User: The target is an ankyrin repeat domain-containing protein from Actinomycetes: MAEPDLSVLRERAANGDQTAIDILIELAGERGDMDELRGLAENGSSDAADQLIEVATELGDLGELRRLADGGNITAAEQLRELTEE

The starting binder is a nanobody, numbered sequentially along its chain: EVQLLESGGGEVQPGGSLRLSCAASGFTISGRLMSWYRQAPGKQREWVSTILNNGLTKYAESVKGRFTISRDNAKNTLYLQMSSLRAEDTAVYYCARREFSRSSGRLRAYNVWGQGTLVTVKP

Predicted structure:
């Protein structure tokens, strides 16, 4: 059973291939790979940012949520507020 | 077909221990984000613990130091070792695999659940 070649997918994603971006987000989400999701989000993927927020919220990763909120992400700010309220 | 089958639940006295199992079929749990959730009667399902692709583990505050998540890749099975059980731990416990689908052009995460196994901690 062949696994997708991540280096090829990442190269395609870096060149703006939306199919490769979608595959990488799904793989990273299935694996809980926050580093991959963060990279994709920093390169402009709103879907990757959404998935990063969901994983960070589930895990209580306030540092990740705060970083996203400081960068202007409204959903991350809302989740951070909910997790830090009394 | 993807399936998750929880087992190991039962009745236990306060302070007791149980080990829950989640046998996975149709996919390999190695390297995947896998989670345990629980649902007490009349309450929403709540997150308990997660194991990440690199083996890092996380726990809800209410169970830290008492529960341990682990997996056995050779048996394709996820575990939750519970100790120092309290009445508040009474719930149906579910293992979960994170899944993704695209709807209306949006990528959305959701959990695929097992059928659950009941843990009852006697008063």
């Amino acid at each position: 059973m062949a696994e997708p070649d991540l280096s090829v997918l990442r190269e395609r994603a870096a060149n703006g291939d939306q199919t490769a971006i979608d595959i990488l987000i799904e793989l990273a989400g299935e694996r809980g790979d926050m580093d991959e999701l963060r990279g994709l989000a920093e390169n402009g993927s709103s879907d990757a940012a959404d998935q990063l927020i969901e994983v960070a919220t589930e895990l209580g990763d306030l540092g990740e949520l705060r970083r996203l909120a400081d960068g202007g992400n409204i959903t991350a700010a809302e989740q951070l507020r909910e997790l830090t309220e009394e | 077909e993807v399936q998750l089958l929880e087992s190991g639940g039962g009745e236990v006295q306060p302070g007791g221990s149980l080990r829950l199992s989640c046998a996975a079929s149709g996919f390999t749990i190695s390297g995947r984000l896998m989670s345990w959730y629980r649902q007490a009667p009349g309450k929403q399902r709540e997150w308990v613990s997660t194991i990440l692709n690199n083996g890092l583990t996380k726990y809800a505050e209410s169970v830290k130091g008492r529960f341990t998540i682990s997996r056995d890749n050779a048996k394709n099975t996820l575990y939750l070792q519970m100790s120092s059980l309290r009445a508040e731990d009474t719930a149906v416990y579910y293992c979960a695999r994170r899944e993704f689908s695209r709807s209306s052009g949006r990528l959305r995460a959701y959990n695929v659940w097992g059928q659950g196994t009941l843990v009852t901690v006697k008063p």

Advisor: All structures here are computed models of the complex, so every binding outcome is a prediction rather than a measurement.

User: I'm worried R98→H in the binder might wreck binding. Should I be?

Advisor: Yes, binding is predicted to worsen. R98, in CDR3, forms salt bridges with the target's E54 and E58, and the mutant has no reliable bound position. Histidine is shorter and mostly uncharged, so it probably cannot replace those bridges. The parent sequence keeps R98.

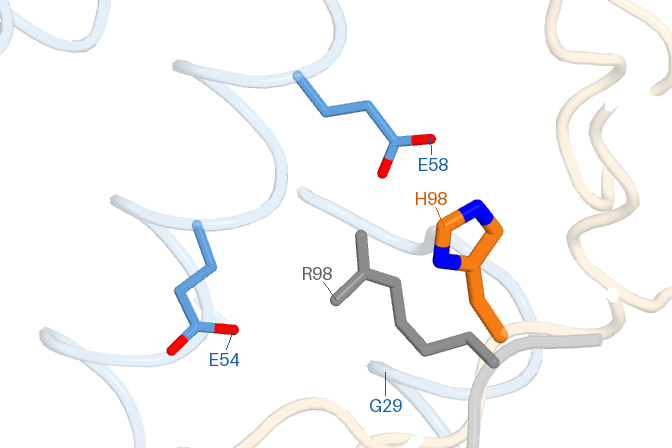
R98→H is overlaid on the parent's pose near target G29, E54 and E58, with the old side chain gray, the new one orange and target residues blue. Only one of the repeated predictions is pictured each time, with dashes for its possible hydrogen bonds; some don't hold up in repeat predictions, and the text doesn't count them.

User: Are G31→D and K58→M tolerated together without loss of affinity?

Advisor: No, predicted affinity falls, so neither is kept. G31 in CDR1 only grazes target R31, while K58 in CDR2 rests against target L59. The mutant cannot be placed with confidence. Both edits make the binder more negative, which may suit this acidic target poorly, but their effects cannot be separated.

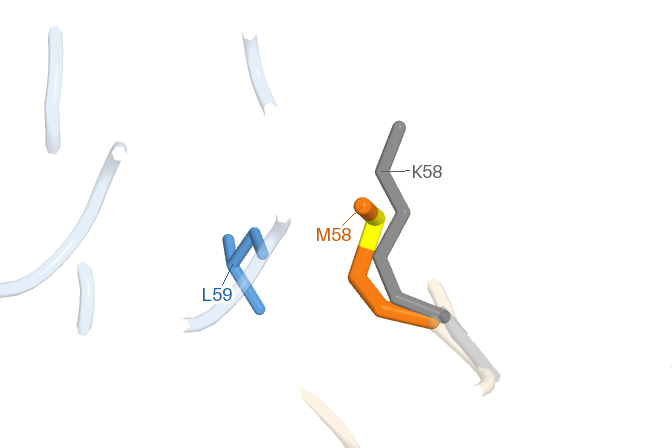
K58→M is overlaid on the parent's pose beside target L59.

User: After L33→S, N53→Y and A109→R, does the binder bind more or less avidly?

Advisor: Less avidly, the prediction suggests. L33 in CDR1 makes a backbone hydrogen bond with target E30 and lies against G32. N53 in CDR2 pairs backbones with target R31 and leans on it, while A109 in CDR3 just brushes target Q51 and E54. The mutant's contacts are too uncertain to single out a cause, and the parent sequence stands.

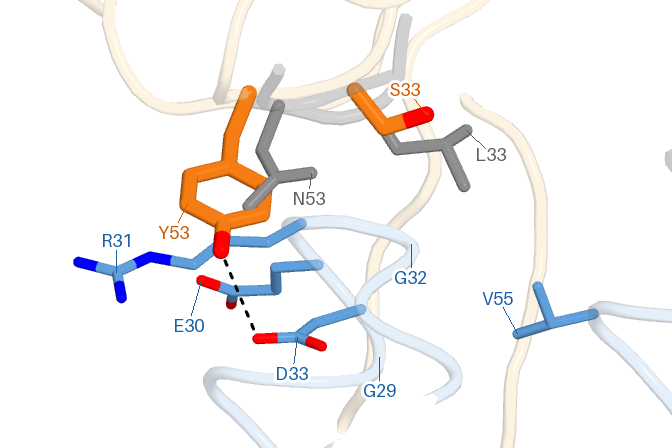
L33→S and N53→Y are shown with target E30, R31, G32 and D33.

User: Say whether R32→D raises binding.

Advisor: It doesn't; it lowers predicted binding. R32 in CDR1 forms a salt bridge with target E30. No dependable complex emerges for the mutant, plausibly because aspartate turns that attraction into repulsion. R32 stays.

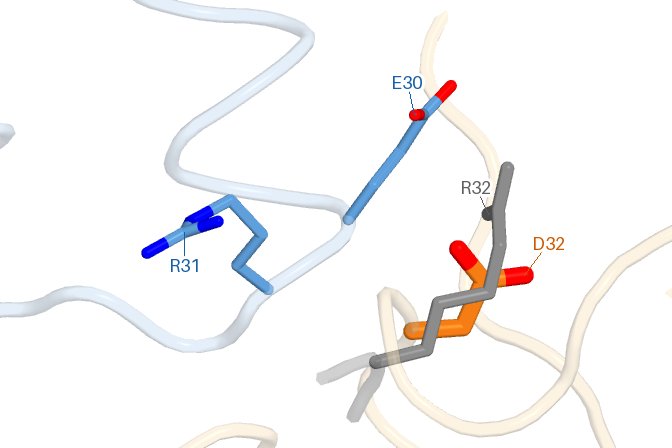
R32→D is overlaid on the parent's pose near target E30 and R31.

User: Should I worry that K58→S might damage binding?

Advisor: Yes, weaker binding is predicted, and the edit is dropped. The binder's K58 lies against target L59, and with serine the binding position becomes uncertain. Serine gives up both the long side chain and its positive charge, either of which could matter.

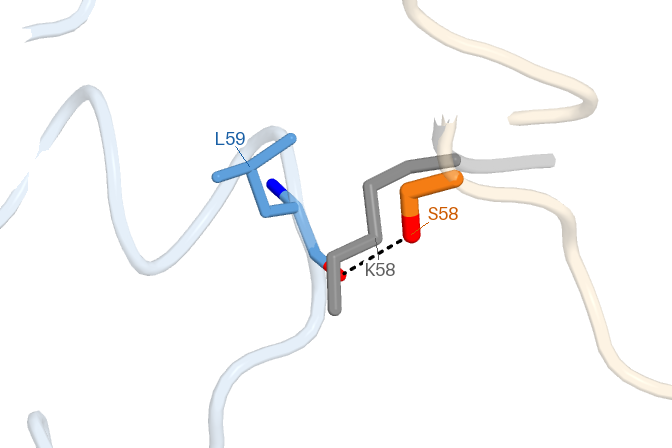
K58→S is shown beside target L59.

User: Can the binder take R32→Y and S35→Y without losing affinity?

Advisor: No, affinity is expected to drop. In CDR1, R32 pairs with target E30 and S35 hydrogen-bonds to target E58. The mutant has no convincing fit. Losing the charge or crowding the small serine's site could be responsible, and neither edit is carried forward.

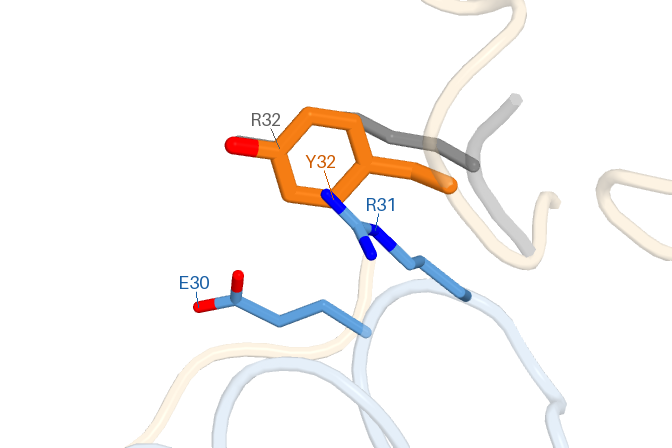
R32→Y is shown with target E30 and R31.

User: Does T50→Y make the binder hold on more or less avidly?

Advisor: Less avidly, according to the model. T50 in CDR2 sits against target L59. A tyrosine ring may be too bulky there, though the mutant's placement is too uncertain to show a clash. The parent sequence keeps T50.

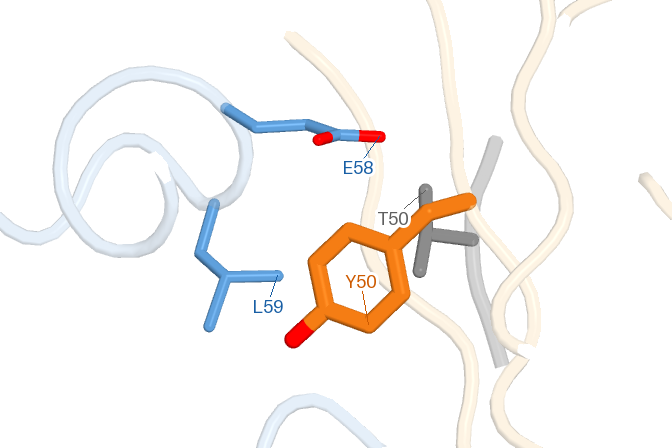
T50→Y is shown with target E58 and L59.

User: Tell me whether K58→L raises binding.

Advisor: It doesn't; computed binding falls, and K58 stays. Leucine might seem a natural partner for target L59, yet it yields no trustworthy complex. Since serine, leucine and the methionine-containing mutant all fare worse, lysine's charge may help near this acidic target, even without a salt bridge.

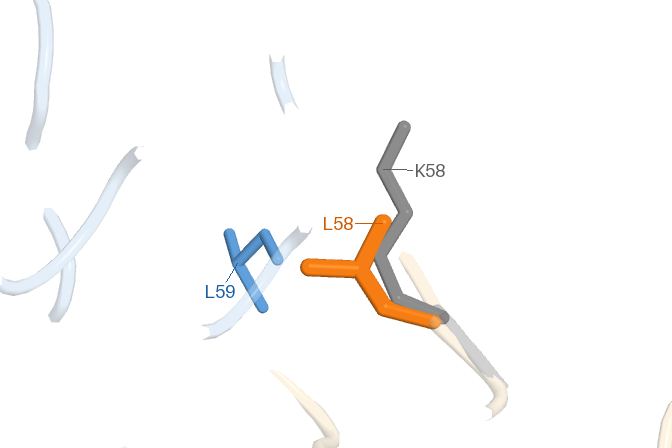
K58→L is overlaid on the parent's pose beside target L59.

User: I'm worried about combining K58→M, F100→T and A109→L. Should I be?

Advisor: Yes, binding is predicted to suffer. Besides replacing the lysine beside target L59, this removes the CDR3 ring that lies against target G29, E30 and Q51, and enlarges the binder's lightly engaged A109. The new contacts cannot be read reliably, so no single edit takes the blame. None is kept.

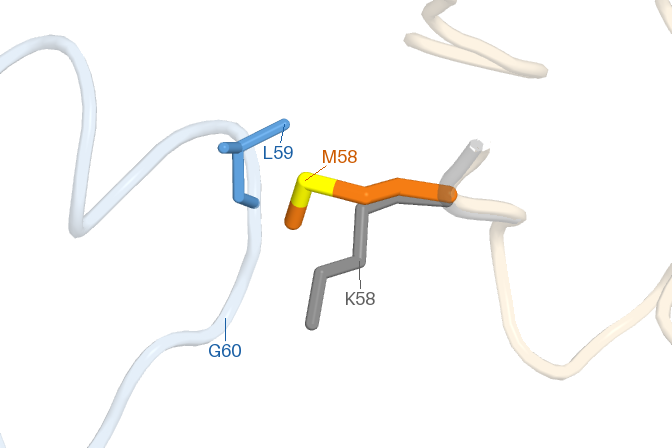
K58→M is overlaid on the parent's pose near target L59 and G60.

User: Is N53→D with A109→R tolerated without loss of affinity?

Advisor: No, the model predicts a loss. The binder's N53 contacts target R31, and its A109 lies near target E54, so both edits look like chances to pair opposite charges. Yet no well-defined complex results, and the old contacts don't explain why. The parent sequence is still the starting one.

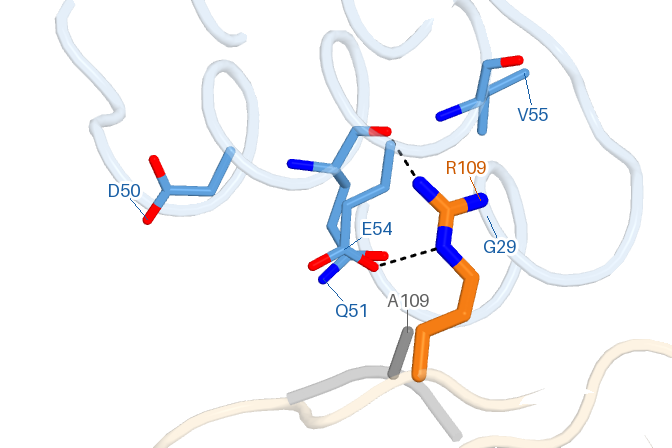
A109→R is shown with target D50, Q51, E54 and V55.

User: After E99→R and F100→L, is binding more or less avid?

Advisor: More avid, the prediction suggests. In CDR3, E99 holds a negative charge close to target E30, whereas R99 lies against that glutamate and forms a salt bridge. L100 keeps the phenylalanine's contacts with target G29, E30 and Q51, adds E26, and makes a backbone hydrogen bond to E30.

Nearby, the binder's R98 gains hydrogen bonds to target Q51 and the G29 backbone, although framework Y37 loses its bond to target E58. Turning repulsion into attraction is a likely contributor, but neither edit is tested alone. Both enter the parent sequence.

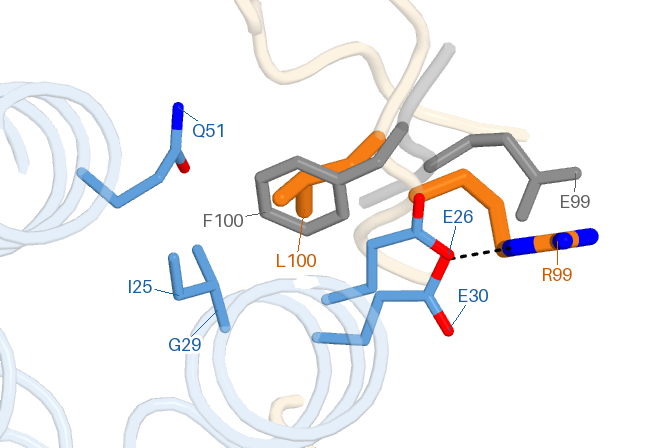
E99→R and F100→L are shown with target E26, G29, E30 and Q51.

User: Say whether R32→H, R102→Y and L107→A together raise binding.

Advisor: They don't; they lower predicted binding and are discarded. In this parent, R32 only skims target E30 and R31. In CDR3, R102 forms a salt bridge with target D47, while L107 rests on D47 and Q51 and makes a backbone hydrogen bond to Q51. The mutant lacks a clear binding position, perhaps because it sheds both charge and packing.

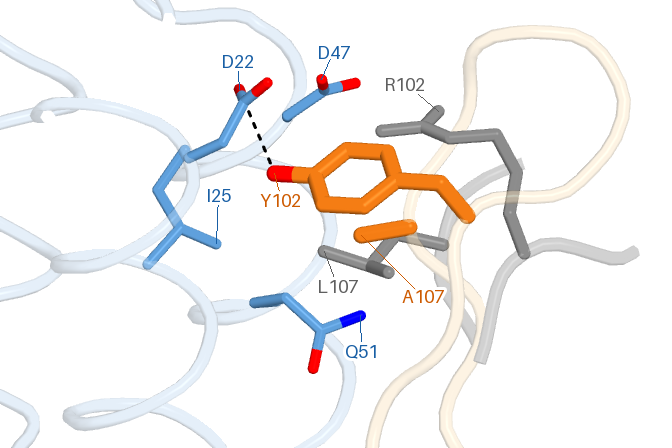
R102→Y and L107→A are shown with target D22, I25, D47 and Q51.

User: I'm worried G55→D might wreck binding. Should I be?

Advisor: No, it is predicted to enhance it, and D55 joins the parent sequence. Neither glycine nor aspartate at this CDR2 position touches the target consistently, so the contacts don't explain the gain.

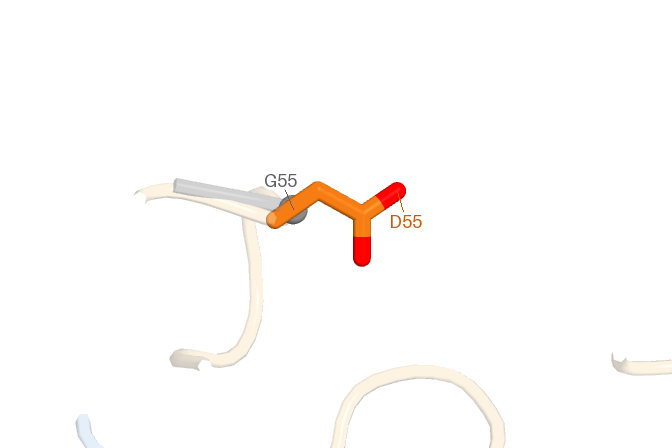
G55→D is shown with no target residue close enough to draw.

User: Is L52→S tolerated without loss of affinity?

Advisor: No, modelled affinity declines, so L52 stays. Serine at this CDR2 position still touches target L59, and the binder's N53 gains contact with target G32. However, the binder's L33 loses its backbone bond to target E30 and its contact with R31, and framework W47 comes away from target L59. A hydrophobic side chain at 52 may help seat the surrounding residues.

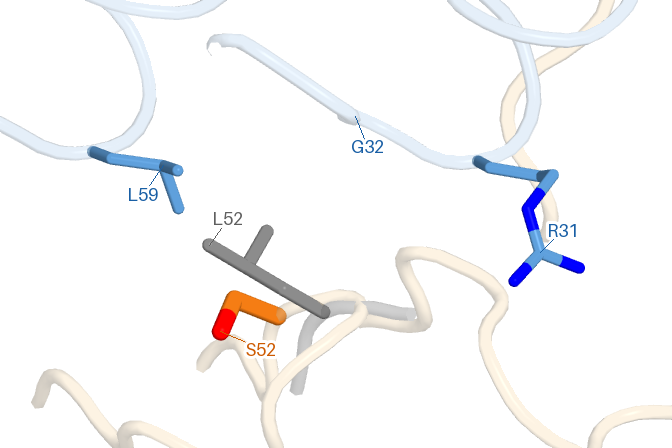
L52→S is shown with target R31, G32 and L59.

User: After L107→M, does the binder bind more or less avidly?

Advisor: Apparently neither; predicted binding is about the same. Like leucine, methionine lies against target I25, D47 and Q51, as might be expected of a similarly sized hydrophobic residue. It adds a backbone hydrogen bond to Q51 without clear benefit, and the parent sequence keeps L107.

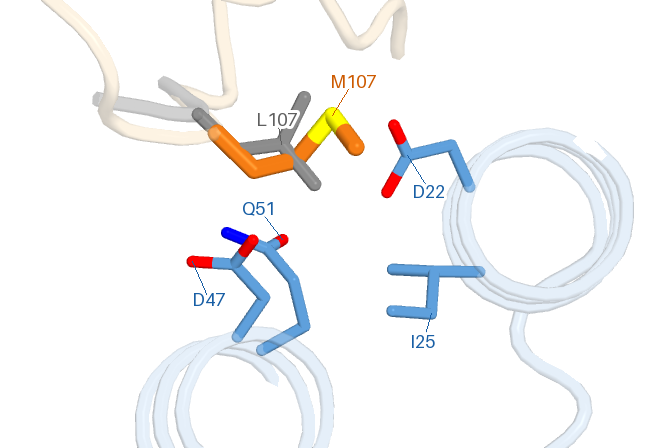
L107→M is shown with target D22, I25, D47 and Q51.

User: Say whether G31→N, L33→Y and L52→V together raise binding.

Advisor: They do in the prediction, and all three join the parent sequence. Y33 keeps the backbone bond to target E30 and the contact with R31. It gives up target G32 but reaches E58 and L59, hydrogen-bonding to E58 as leucine's side chain cannot. The smaller V52 touches target G32 as well as L59 and may leave room for the ring. N31, like glycine, only grazes target R31.

Elsewhere, the binder's L107 and A109 gain backbone hydrogen bonds to target Q51 and E54, respectively. Against that, its W47 and T50 lose contact with target L59, and its R32 comes near the like-charged target R31.

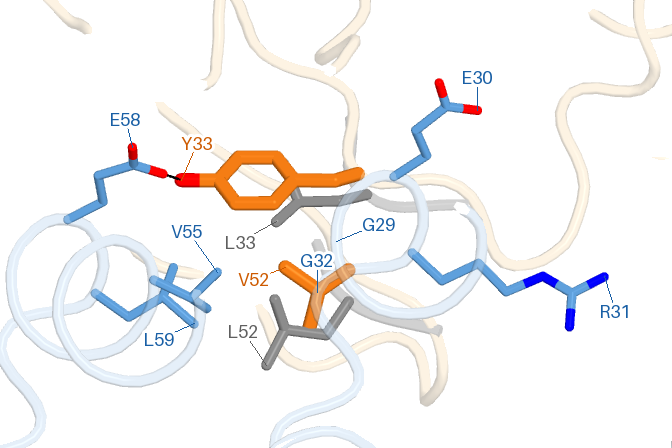
L33→Y and L52→V are shown with target E30, R31, G32, E58 and L59.

User: Should I worry that V52→F, N53→P and R98→T might wreck binding?

Advisor: Yes, binding is predicted to be far worse, and the edits are dropped. No credible complex emerges. Threonine cannot reproduce R98's salt bridges to target E54 and E58, and is probably too short for its hydrogen bonds to G29 and Q51. Proline may disturb N53's backbone pairing with target R31, and phenylalanine may crowd V52's site by target G32 and L59. Any of these could contribute.

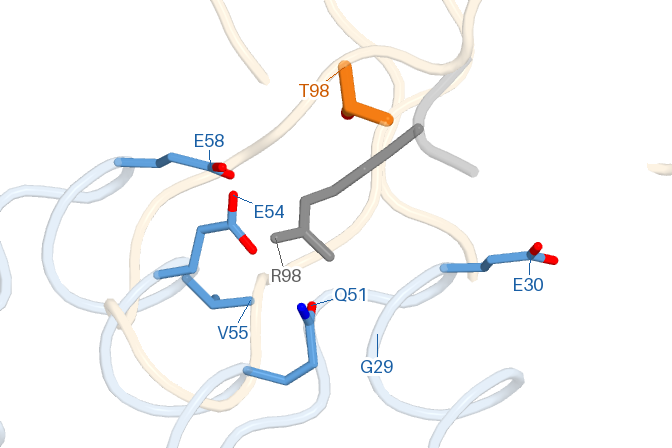
R98→T is overlaid on the parent's pose near target G29, Q51, E54 and E58.

User: Is N31→G tolerated without loss of affinity?

Advisor: Yes, with predicted affinity about unchanged. Either residue makes only glancing contact with target R31. The binder's N53 gains a hydrogen bond to target D33, while its Y33 loses packing against target E58. This reversal suggests that the earlier gain comes from L33→Y, L52→V or both. The parent sequence keeps N31.

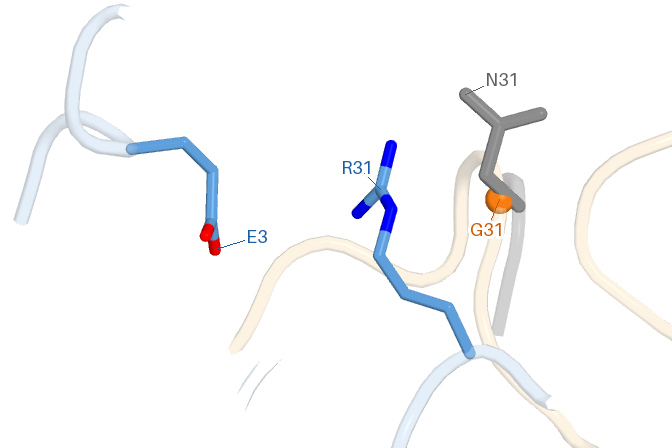
N31→G is shown with target E3 and R31.

User: Which design comes out best overall?

Advisor: The one carrying G31→N, L33→Y, L52→V, G55→D, E99→R and F100→L, which is predicted to bind far better than the starting nanobody: EVQLLESGGGEVQPGGSLRLSCAASGFTISNRYMSWYRQAPGKQREWVSTIVNNDLTKYAESVKGRFTISRDNAKNTLYLQMSSLRAEDTAVYYCARRRLSRSSGRLRAYNVWGQGTLVTVKP

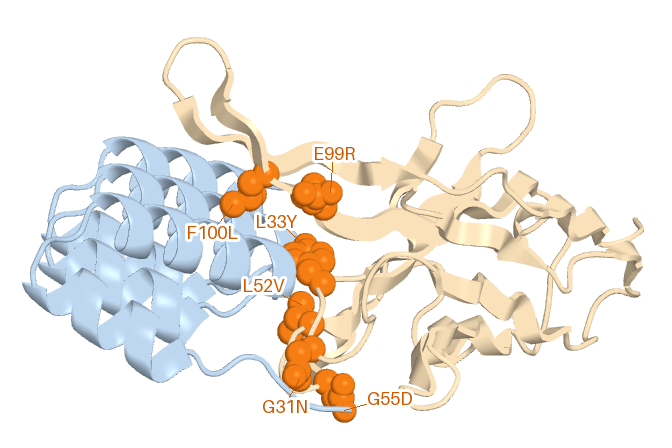
The whole final complex is shown with the target pale blue, the binder pale orange and the side chains that differ from the start as orange spheres.

User: What does this target want from a binder?

Advisor: The predictions favor long, positive side chains facing its acidic helices. The binder's R32, R97 and R99 pair with target E30, R98 with E54 and E58, R102 with D47, and R106 with D50. Single edits support arginine at 32 and 98 most directly.

Around target L59, they favor the binder's Y33 together with a modest hydrophobic residue at 52, plus lysine at 58. Binder positions 33 and 53 supply backbone bonds to target E30 and R31. In CDR3, leucine serves at 100 alongside R99, and either leucine or methionine suits 107.

They disfavor removing the charge at binder positions 32, 58 or 98, tyrosine at 50 and serine at 52. Acidic residues facing target E30 also look best avoided, although aspartate is favored at binder position 55, which has no steady contact with the target.